# Nanobody mutations against a bacterial NifU family protein

Target, a NifU family protein: MAGYKGPLVKPEVKALDAGEVQGVDRELIAKVLEVLDRDVRPGLKRDGGDIQVLAVEEGVVKVKMAGACFGCGAQKRTVEDGIKNHLMRLIPEIKGVEDHTLNIPA

Starting nanobody, numbered sequentially: QVQLQESGGGTVQPGGSLKLSCSAAPEYSSRLDAMGWFRQAPGQEREFVAGILLFFGTPYYADSVKGRFTISRDNAMNAVYLQMNSVKAEDTAVYYCAASDYPGRYWSEKDFNYWGQGTQVTVSS

Structure prediction before any mutation:
Amino acid sequence: MAGYKGPLVKPEVKALDAGEVQGVDRELIAKVLEVLDRDVRPGLKRDGGDIQVLAVEEGVVKVKMAGACFGCGAQKRTVEDGIKNHLMRLIPEIKGVEDHTLNIPA
Amino acid sequence: QVQLQESGGGTVQPGGSLKLSCSAAPEYSSRLDAMGWFRQAPGQEREFVAGILLFFGTPYYADSVKGRFTISRDNAMNAVYLQMNSVKAEDTAVYYCAASDYPGRYWSEKDFNYWGQGTQVTVSS
């Protein structure tokens, strides 16, 4: 297994890359990505999914989500609300989360 | 006004295992964000042991228990469990279940606003 060093180094889920995220407040972007990497992505990855941050603008985090939800039966809206509530409680500057996974702008 | 019920405490030999359980009444499940375990040995401050985010399932551990203790949740039962393996004399303490309706940044005692009455774990030969 190339690159794998066994249990001494946990395989890291690749940290979200702030350079791919639109928005002017780079420190706020970094906080959002840290919280998502720490608290949210481990569960999504375990269920075969993931989340990508597209932008953080005017307190709104725009995301794309793929793969399974947190357990069978959870709806995409419920997962979105859970992420929104978590971010808003930890990062006062955040006002909302928008899921752009399959959105086609009107 | 959240009531937490703990169980599973007792006496265990060094190197042994014990499983603690904590449940909240079902009507509180949508209010709670996190649950976890703290412990307090005589003459010491209460310290964080392990916690879990109820929605995401993400676990967190104090360094002193990593690799030996595992926290898990059962959302259908509104319960969390602490599997204690390879226990040491230093693990002797009263273990408190705690819950929060607000996610803690550092998993400190002040981040938890609901507490159980505690269950004694004694590690002795």

All structures and effects described here were predicted, and none was measured.

## CDR2 and CDR3 together

Introducing Pro59Thr/Ser108Val into the binder raised its predicted affinity. Neither position, in CDR2 and CDR3 respectively, touched the target steadily before or after, so the contacts did not explain the gain. This mutant became the parent sequence.

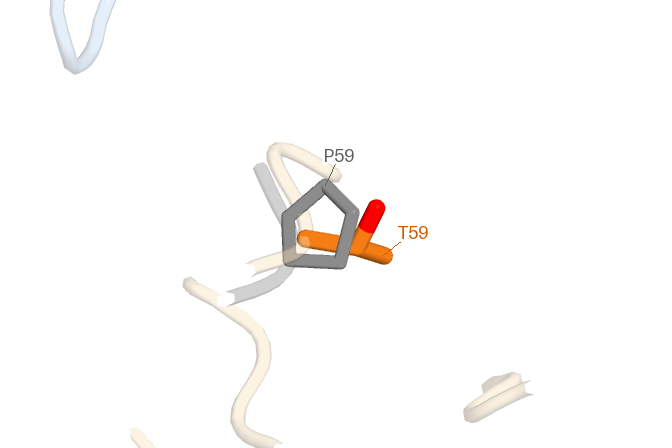
Pro59Thr, with the old side chain gray and the new one orange; target residues, blue in close-ups, were too distant to draw. Throughout, dashed lines are the polar contacts of just the one model drawn; only those that persist from model to model count as bonds in the text.

The predicted change in binding for Asp33Gln/Phe56Ala was an increase, and both mutations were kept. In CDR1, Gln33 gave up a salt bridge to target Arg89. In CDR2, Phe56 had lain against target Val40, Phe70, Gly82, Ile83 and His86; Ala56 retained only Val40 and added a backbone hydrogen bond with target Leu44. The binder shifted and its Phe55 reached target Ile83 and His86, perhaps replacing the missing ring.

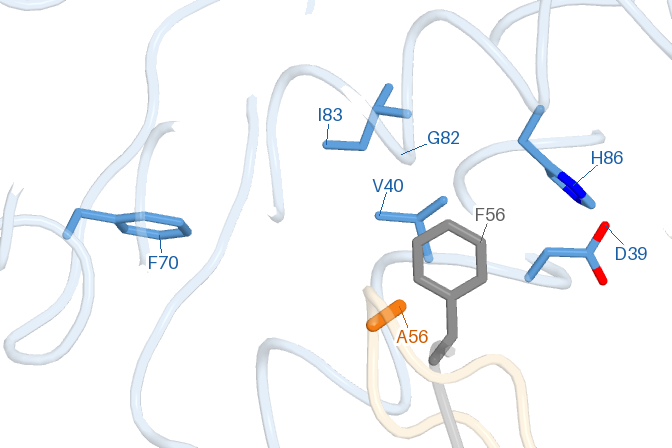
Phe56Ala beside target Val40, Phe70, Ile83 and His86.

The binder with Leu53Phe/Phe55Leu/Tyr102Thr was a far weaker predicted hit than the parent sequence. Leu53 had contacted target Asp39 and His86, Phe55 target Gly82, Ile83 and His86, and CDR3's Tyr102 target Arg89. The mutant could not be placed reliably, leaving the cause uncertain.

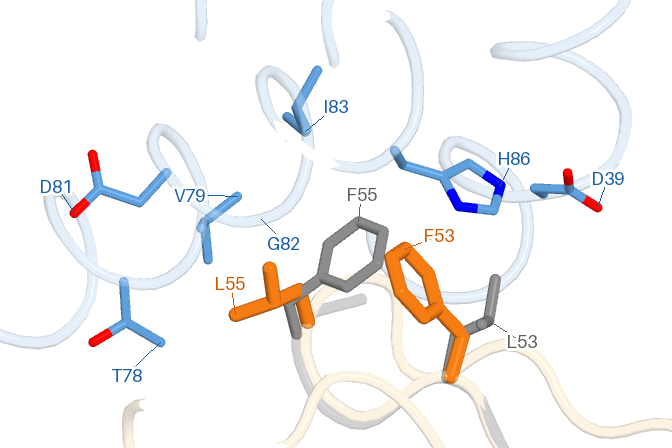
Phe55Leu/Leu53Phe laid onto the parent pose, near target Asp39, Gly82, Ile83 and His86.

Swapping in Ala56Phe/Gly104Pro gave a stronger predicted binder, which became the parent sequence. The restored ring covered target Val40, Ile83 and His86, while binder Phe55 moved to target Thr78 and Val79. Pro104 gained a backbone hydrogen bond to target Arg38, possibly by stiffening CDR3. Either mutation could have supplied the benefit.

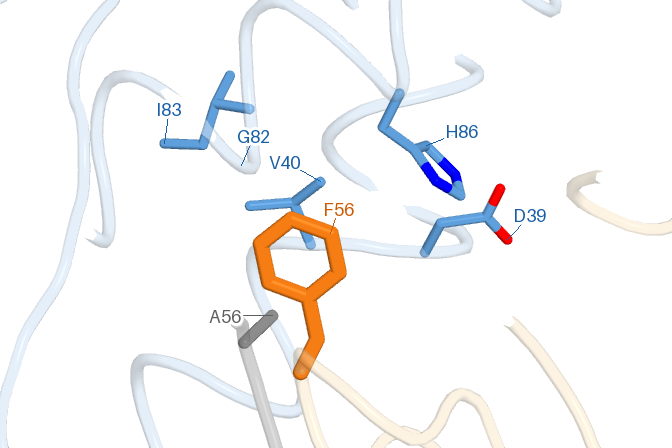
Ala56Phe among target Val40, Ile83 and His86.

In the Leu53Tyr/Asp101Ser mutant, predicted recognition of the target was much poorer. Tyr53 still met target Asp39 and His86, and Ser101 in CDR3 kept a backbone hydrogen bond to target Arg89. However, the binder shifted, perhaps to accommodate the larger tyrosine, losing Phe55's contact with target Val79 and CDR3's backbone bonds to target Arg38.

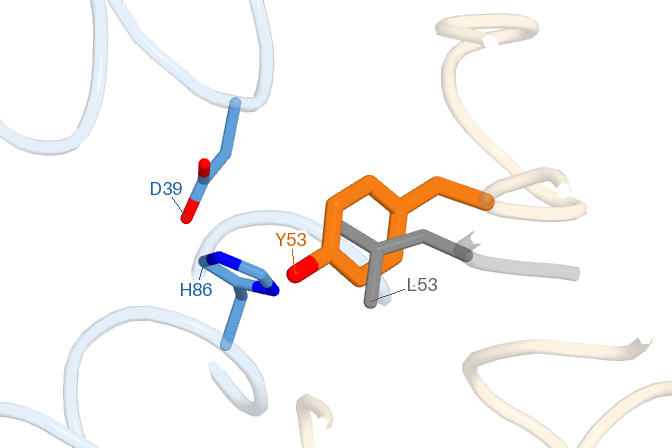
Leu53Tyr beside target Asp39 and His86.

Introducing Phe55His/Thr58Ile into CDR2 lowered the computed affinity. His55 exchanged packing against target Thr78, Val79 and Gly82 for hydrogen bonds to target Arg46 and Asp47. Ile58 lacked the hydroxyl that had bonded to the backbone of target Asp39, and rested against that residue and target His86 in a different pose.

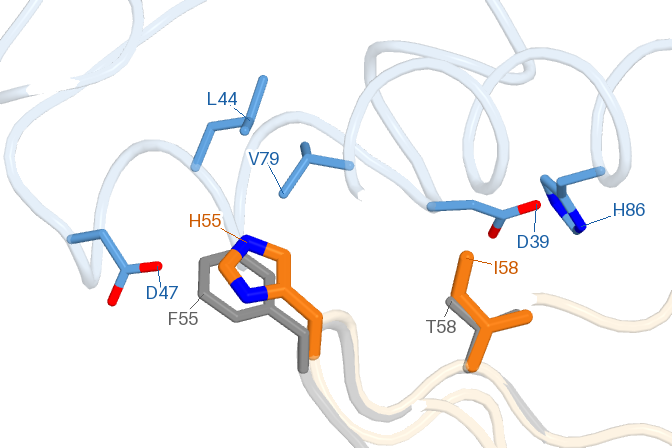
Thr58Ile/Phe55His near target Asp39, Asp47 and His86, with the parent laid onto the new pose.

For Phe55Thr/Pro104Thr, the predicted change in binding was a large decrease. The short Thr55 only grazed target Gly82, apparently unable to cover the surface that phenylalanine had. Thr104 lost the backbone bond to target Arg38, and the shifted pose brought binder Arg105 near that like charge, though also into a salt bridge with target Glu34.

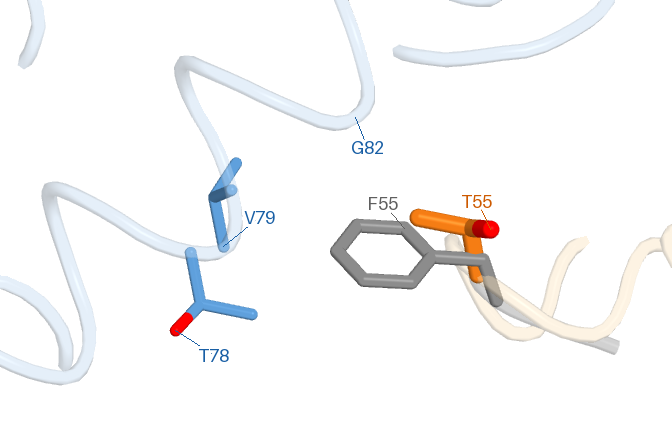
Phe55Thr beside target Thr78, Val79 and Gly82.

With Gly57Glu/Pro103Trp, the binder was a much weaker predicted hit than the parent sequence. Gly57 in CDR2 had bonded through its backbone to target Arg46, and Pro103 in CDR3 had nestled against target His86, Arg89 and Leu90. No dependable pose emerged; one or both sites may have lacked room for a bulky residue.

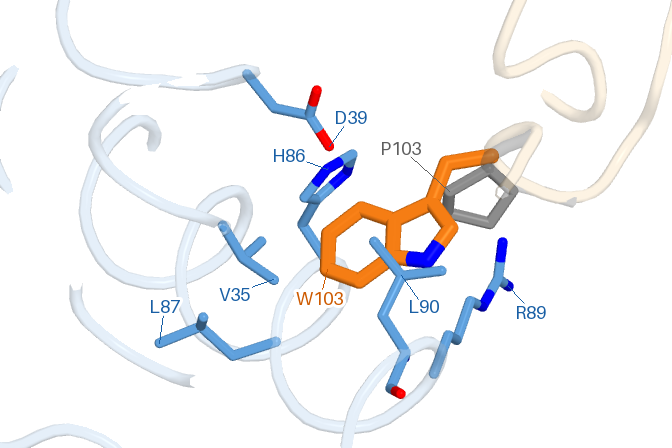
Pro103Trp laid onto the parent pose, near target His86, Arg89 and Leu90.

Swapping in Arg31Ser/Tyr102Ala/Val108Ala strengthened predicted binding, and all three mutations entered the parent sequence. Positions 31, in CDR1, and 108 had no lasting target contact either way. Tyr102 had leaned on target Arg89 and bonded to its backbone, whereas Ala102 hardly reached it, so the contacts offered no reason for the improvement.

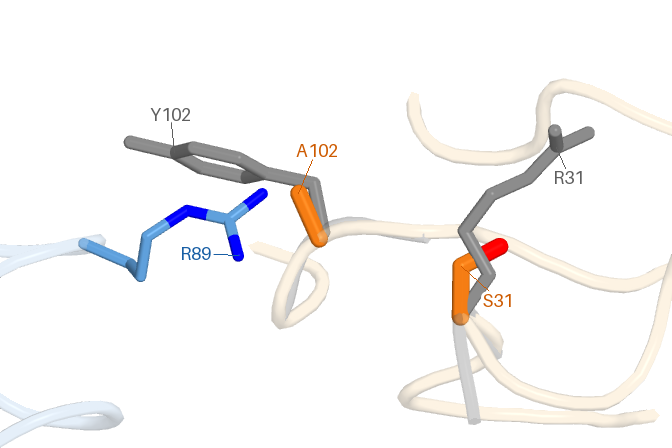
Tyr102Ala/Arg31Ser and target Arg89, with the parent laid onto the new pose.

## Around target Asp39 and His86

In the Tyr60Ser/Ala102Ile/Trp107Phe mutant, modelled recognition was far poorer. Tyr60 in CDR2 had hydrogen-bonded to target Asp39 and the backbone of target Arg38, and both it and CDR3's Trp107 had touched target Val9. None of the new residues held a steady contact, suggesting that the smaller side chains at 60 and 107 fell short.

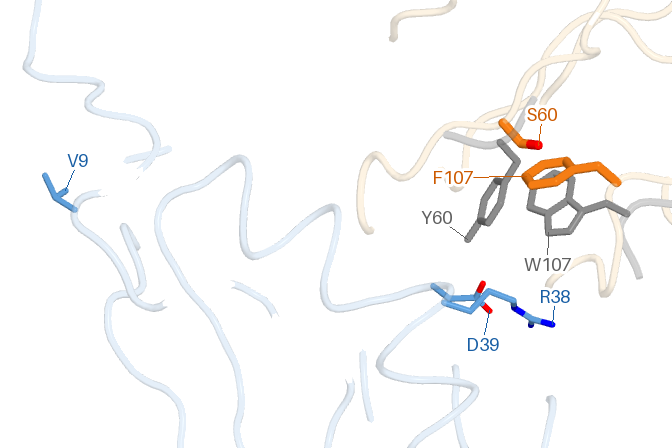
Tyr60Ser/Trp107Phe near target Val9, Arg38 and Asp39.

Introducing Leu53Val/Tyr60Trp reduced the expected affinity. The shorter Val53 kept target Asp39 but lost target His86. Trp60 lay against target Arg38 without tyrosine's two hydrogen bonds or its contact with target Val9, so an aromatic ring alone may not have sufficed.

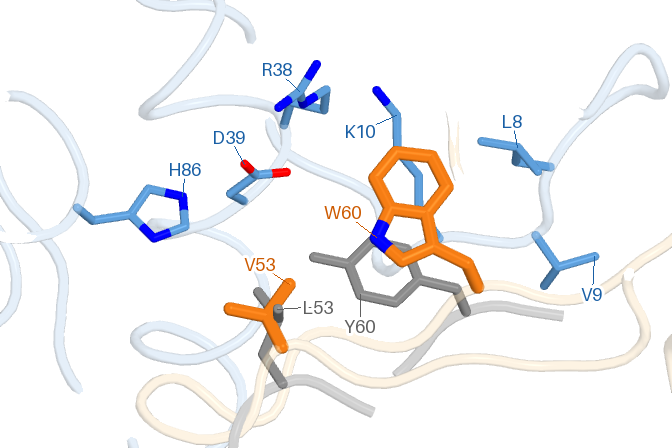
Tyr60Trp/Leu53Val near target Val9, Arg38, Asp39 and His86.

The computed effect of Leu53Asn/Phe56Asn was a steep drop in binding, with no trustworthy pose. Leu53 had touched target Asp39 and His86, and Phe56 target Val40, Ile83 and His86. Polar amides, which are costly to strip of water, probably suited this partly hydrophobic surface poorly.

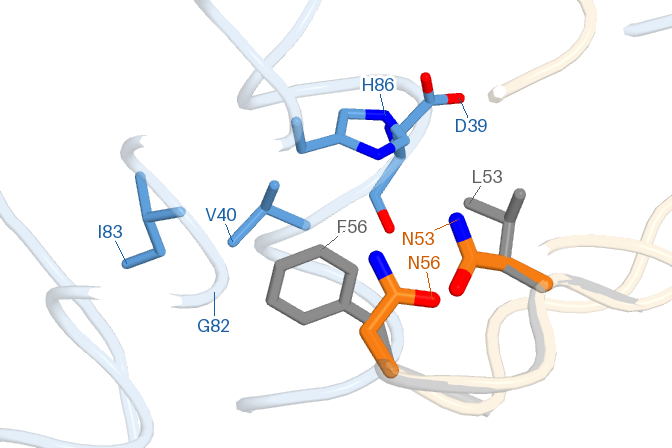
Phe56Asn/Leu53Asn laid onto the parent pose, near target Asp39, Val40, Ile83 and His86.

The binder carrying Phe56Ile/Tyr106Phe was a far weaker predicted hit and could not be positioned with confidence. Branched isoleucine may have fitted poorly where the flat ring had met target Val40, Ile83 and His86. CDR3's Tyr106, which had touched target Tyr4, also lost its hydroxyl, so the effects were inseparable.

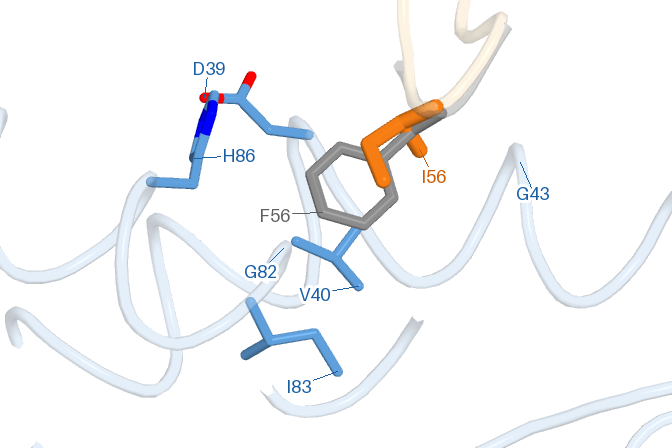
Phe56Ile laid onto the parent pose, near target Val40, Ile83 and His86.

Swapping in Leu53Met/Phe55Lys left a much weaker predicted binder, again without a reliable pose. Lysine brought a charge to where Phe55 had covered the uncharged target Thr78, Val79 and Gly82, a likely penalty. Flexible methionine may also have filled leucine's place beside target Asp39 and His86 less well.

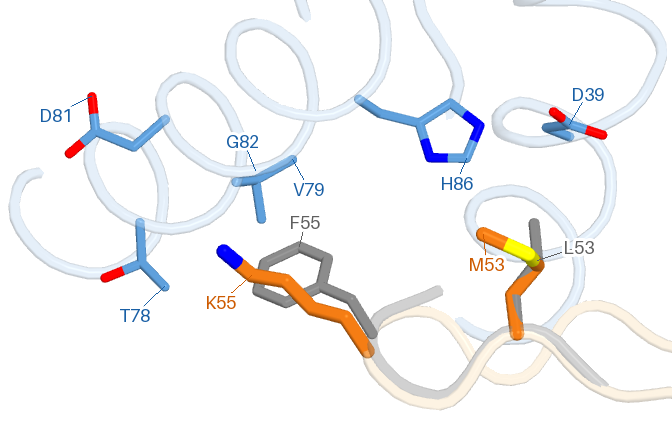
Phe55Lys/Leu53Met laid onto the parent pose, near target Asp39, Thr78, Val79 and His86.

In the Phe55Ile/Thr58Leu/Tyr106Gly mutant, predicted recognition was far worse, and the pose was unresolved. The mutations removed the rings that had met target Val79 and Tyr4, along with the Thr58 hydroxyl that had bonded to the target backbone at Asp39 and Gly43. Any of these losses could have mattered.

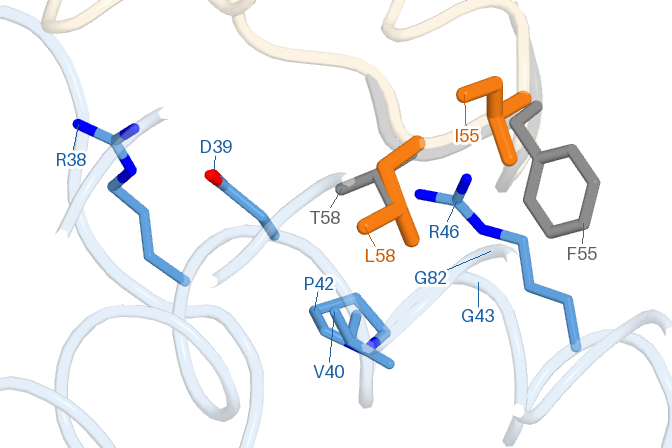
Thr58Leu/Phe55Ile laid onto the parent pose, near target Asp39, Pro42, Gly43 and Gly82.

## Around target Arg38, Arg46 and Arg89

Introducing Tyr60Ser/Arg105Tyr sharply lowered predicted affinity. Ser60 again lost target Val9, Arg38 and Asp39. In CDR3, Tyr105 preserved the backbone bond to target Arg38 and the packing against target Leu90, but not arginine's hydrogen bond to that leucine's backbone. The binder shifted, and CDR2 lost bonds to target Gly43 and Arg46.

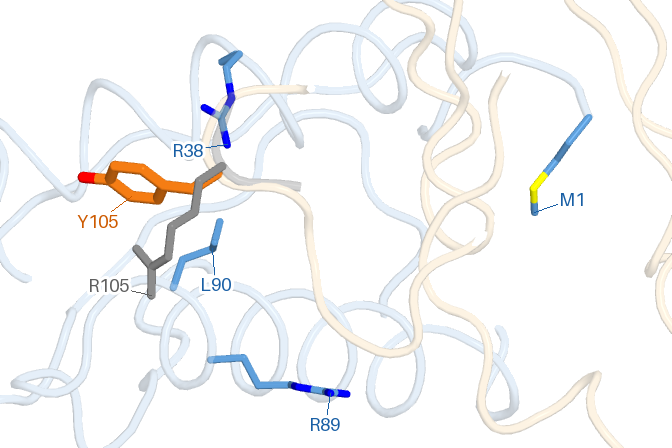
Arg105Tyr near target Arg38, Arg89 and Leu90.

For Gly57Met/Thr58Leu, the modelled change in binding was a decrease. Met57 lost glycine's backbone bond to target Arg46, and Leu58 settled against target Asp39 and His86 without threonine's hydrogen bonds. As with Ile58, the pose differed, suggesting that the hydroxyl helped to align CDR2.

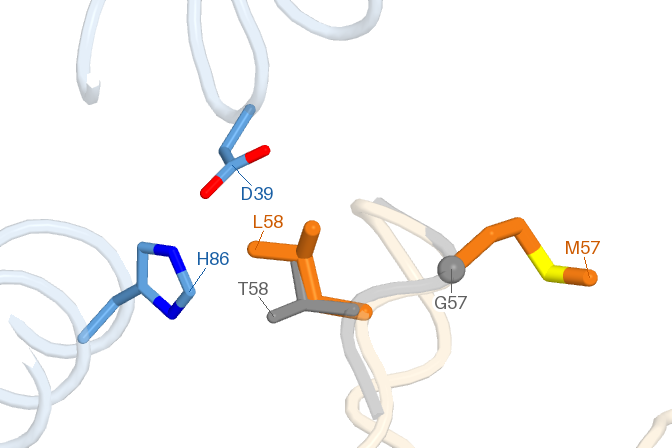
Thr58Leu/Gly57Met near target Asp39 and His86, with the parent laid onto the new pose.

The binder with Pro104Gly/Tyr106Ser was a much weaker predicted hit than the parent sequence. Gly104 merely brushed target Arg38 and Leu90 where proline had bonded to the former, and Ser106 no longer reached target Tyr4. Binder Leu53 and Asp101 also lost their respective contacts with target His86 and Arg89, possibly reflecting a looser CDR3.

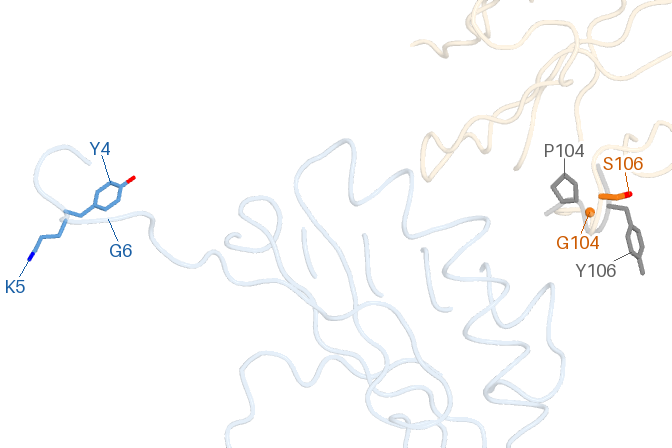
Tyr106Ser/Pro104Gly with target Tyr4, Lys5 and Gly6.

Swapping in Ala102Glu/Arg105Gly produced a weaker predicted binder. Glu102 formed a salt bridge with target Arg89, which alanine had scarcely touched. Gly105 kept its backbone bond to target Arg38 but lost both packing and hydrogen bonding with target Leu90, which may have outweighed the new charge pair.

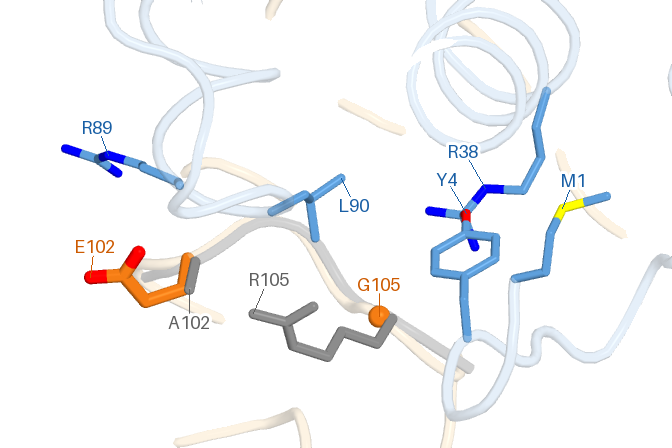
Arg105Gly/Ala102Glu near target Arg38, Arg89 and Leu90.

## The whole interface

The best design was the parent sequence established by Arg31Ser/Tyr102Ala/Val108Ala. It differed from the starting nanobody by Arg31Ser/Asp33Gln/Pro59Thr/Tyr102Ala/Gly104Pro/Ser108Ala and was predicted to bind far better.

Final sequence: QVQLQESGGGTVQPGGSLKLSCSAAPEYSSSLQAMGWFRQAPGQEREFVAGILLFFGTTYYADSVKGRFTISRDNAMNAVYLQMNSVKAEDTAVYYCAASDAPPRYWAEKDFNYWGQGTQVTVSS

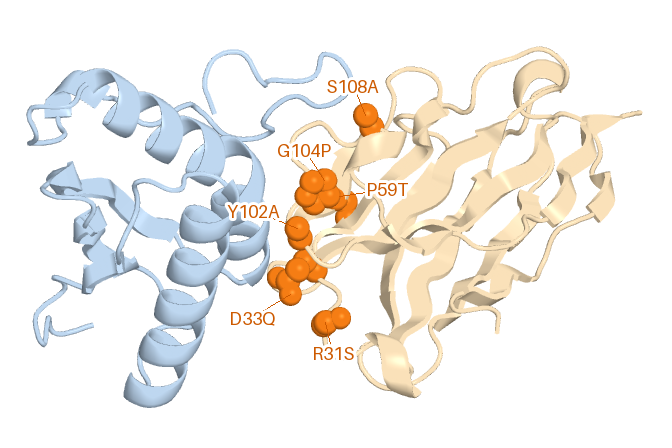
The final complex, with the target pale blue, the binder pale orange and side chains changed from the start as orange spheres.

Every mutant combined mutations, so preferences at single positions remained inferences. In CDR2, the predictions favored Leu53 against target Asp39 and His86, Phe55 over target Thr78, Val79 and Gly82, and Phe56 against target Val40, Ile83 and His86, although Ala56 was accommodated in a shifted pose. Beside this hydrophobic group, they favored Gly57 for its backbone bond to target Arg46, and the hydroxyls of Thr58 and Tyr60 around target Asp39.

In CDR3, they favored compact Pro103 against target His86, Arg89 and Leu90, rigid Pro104 by target Arg38, long Arg105 reaching target Leu90, and aromatic Tyr106 and Trp107 on target Tyr4 and Val9. Alanine sufficed at binder position 102. They disfavored mutants that resized Leu53, replaced Phe55, put asparagine or isoleucine at 56, removed the hydroxyls at 58 or 60, or trimmed the side chains at 105 to 107.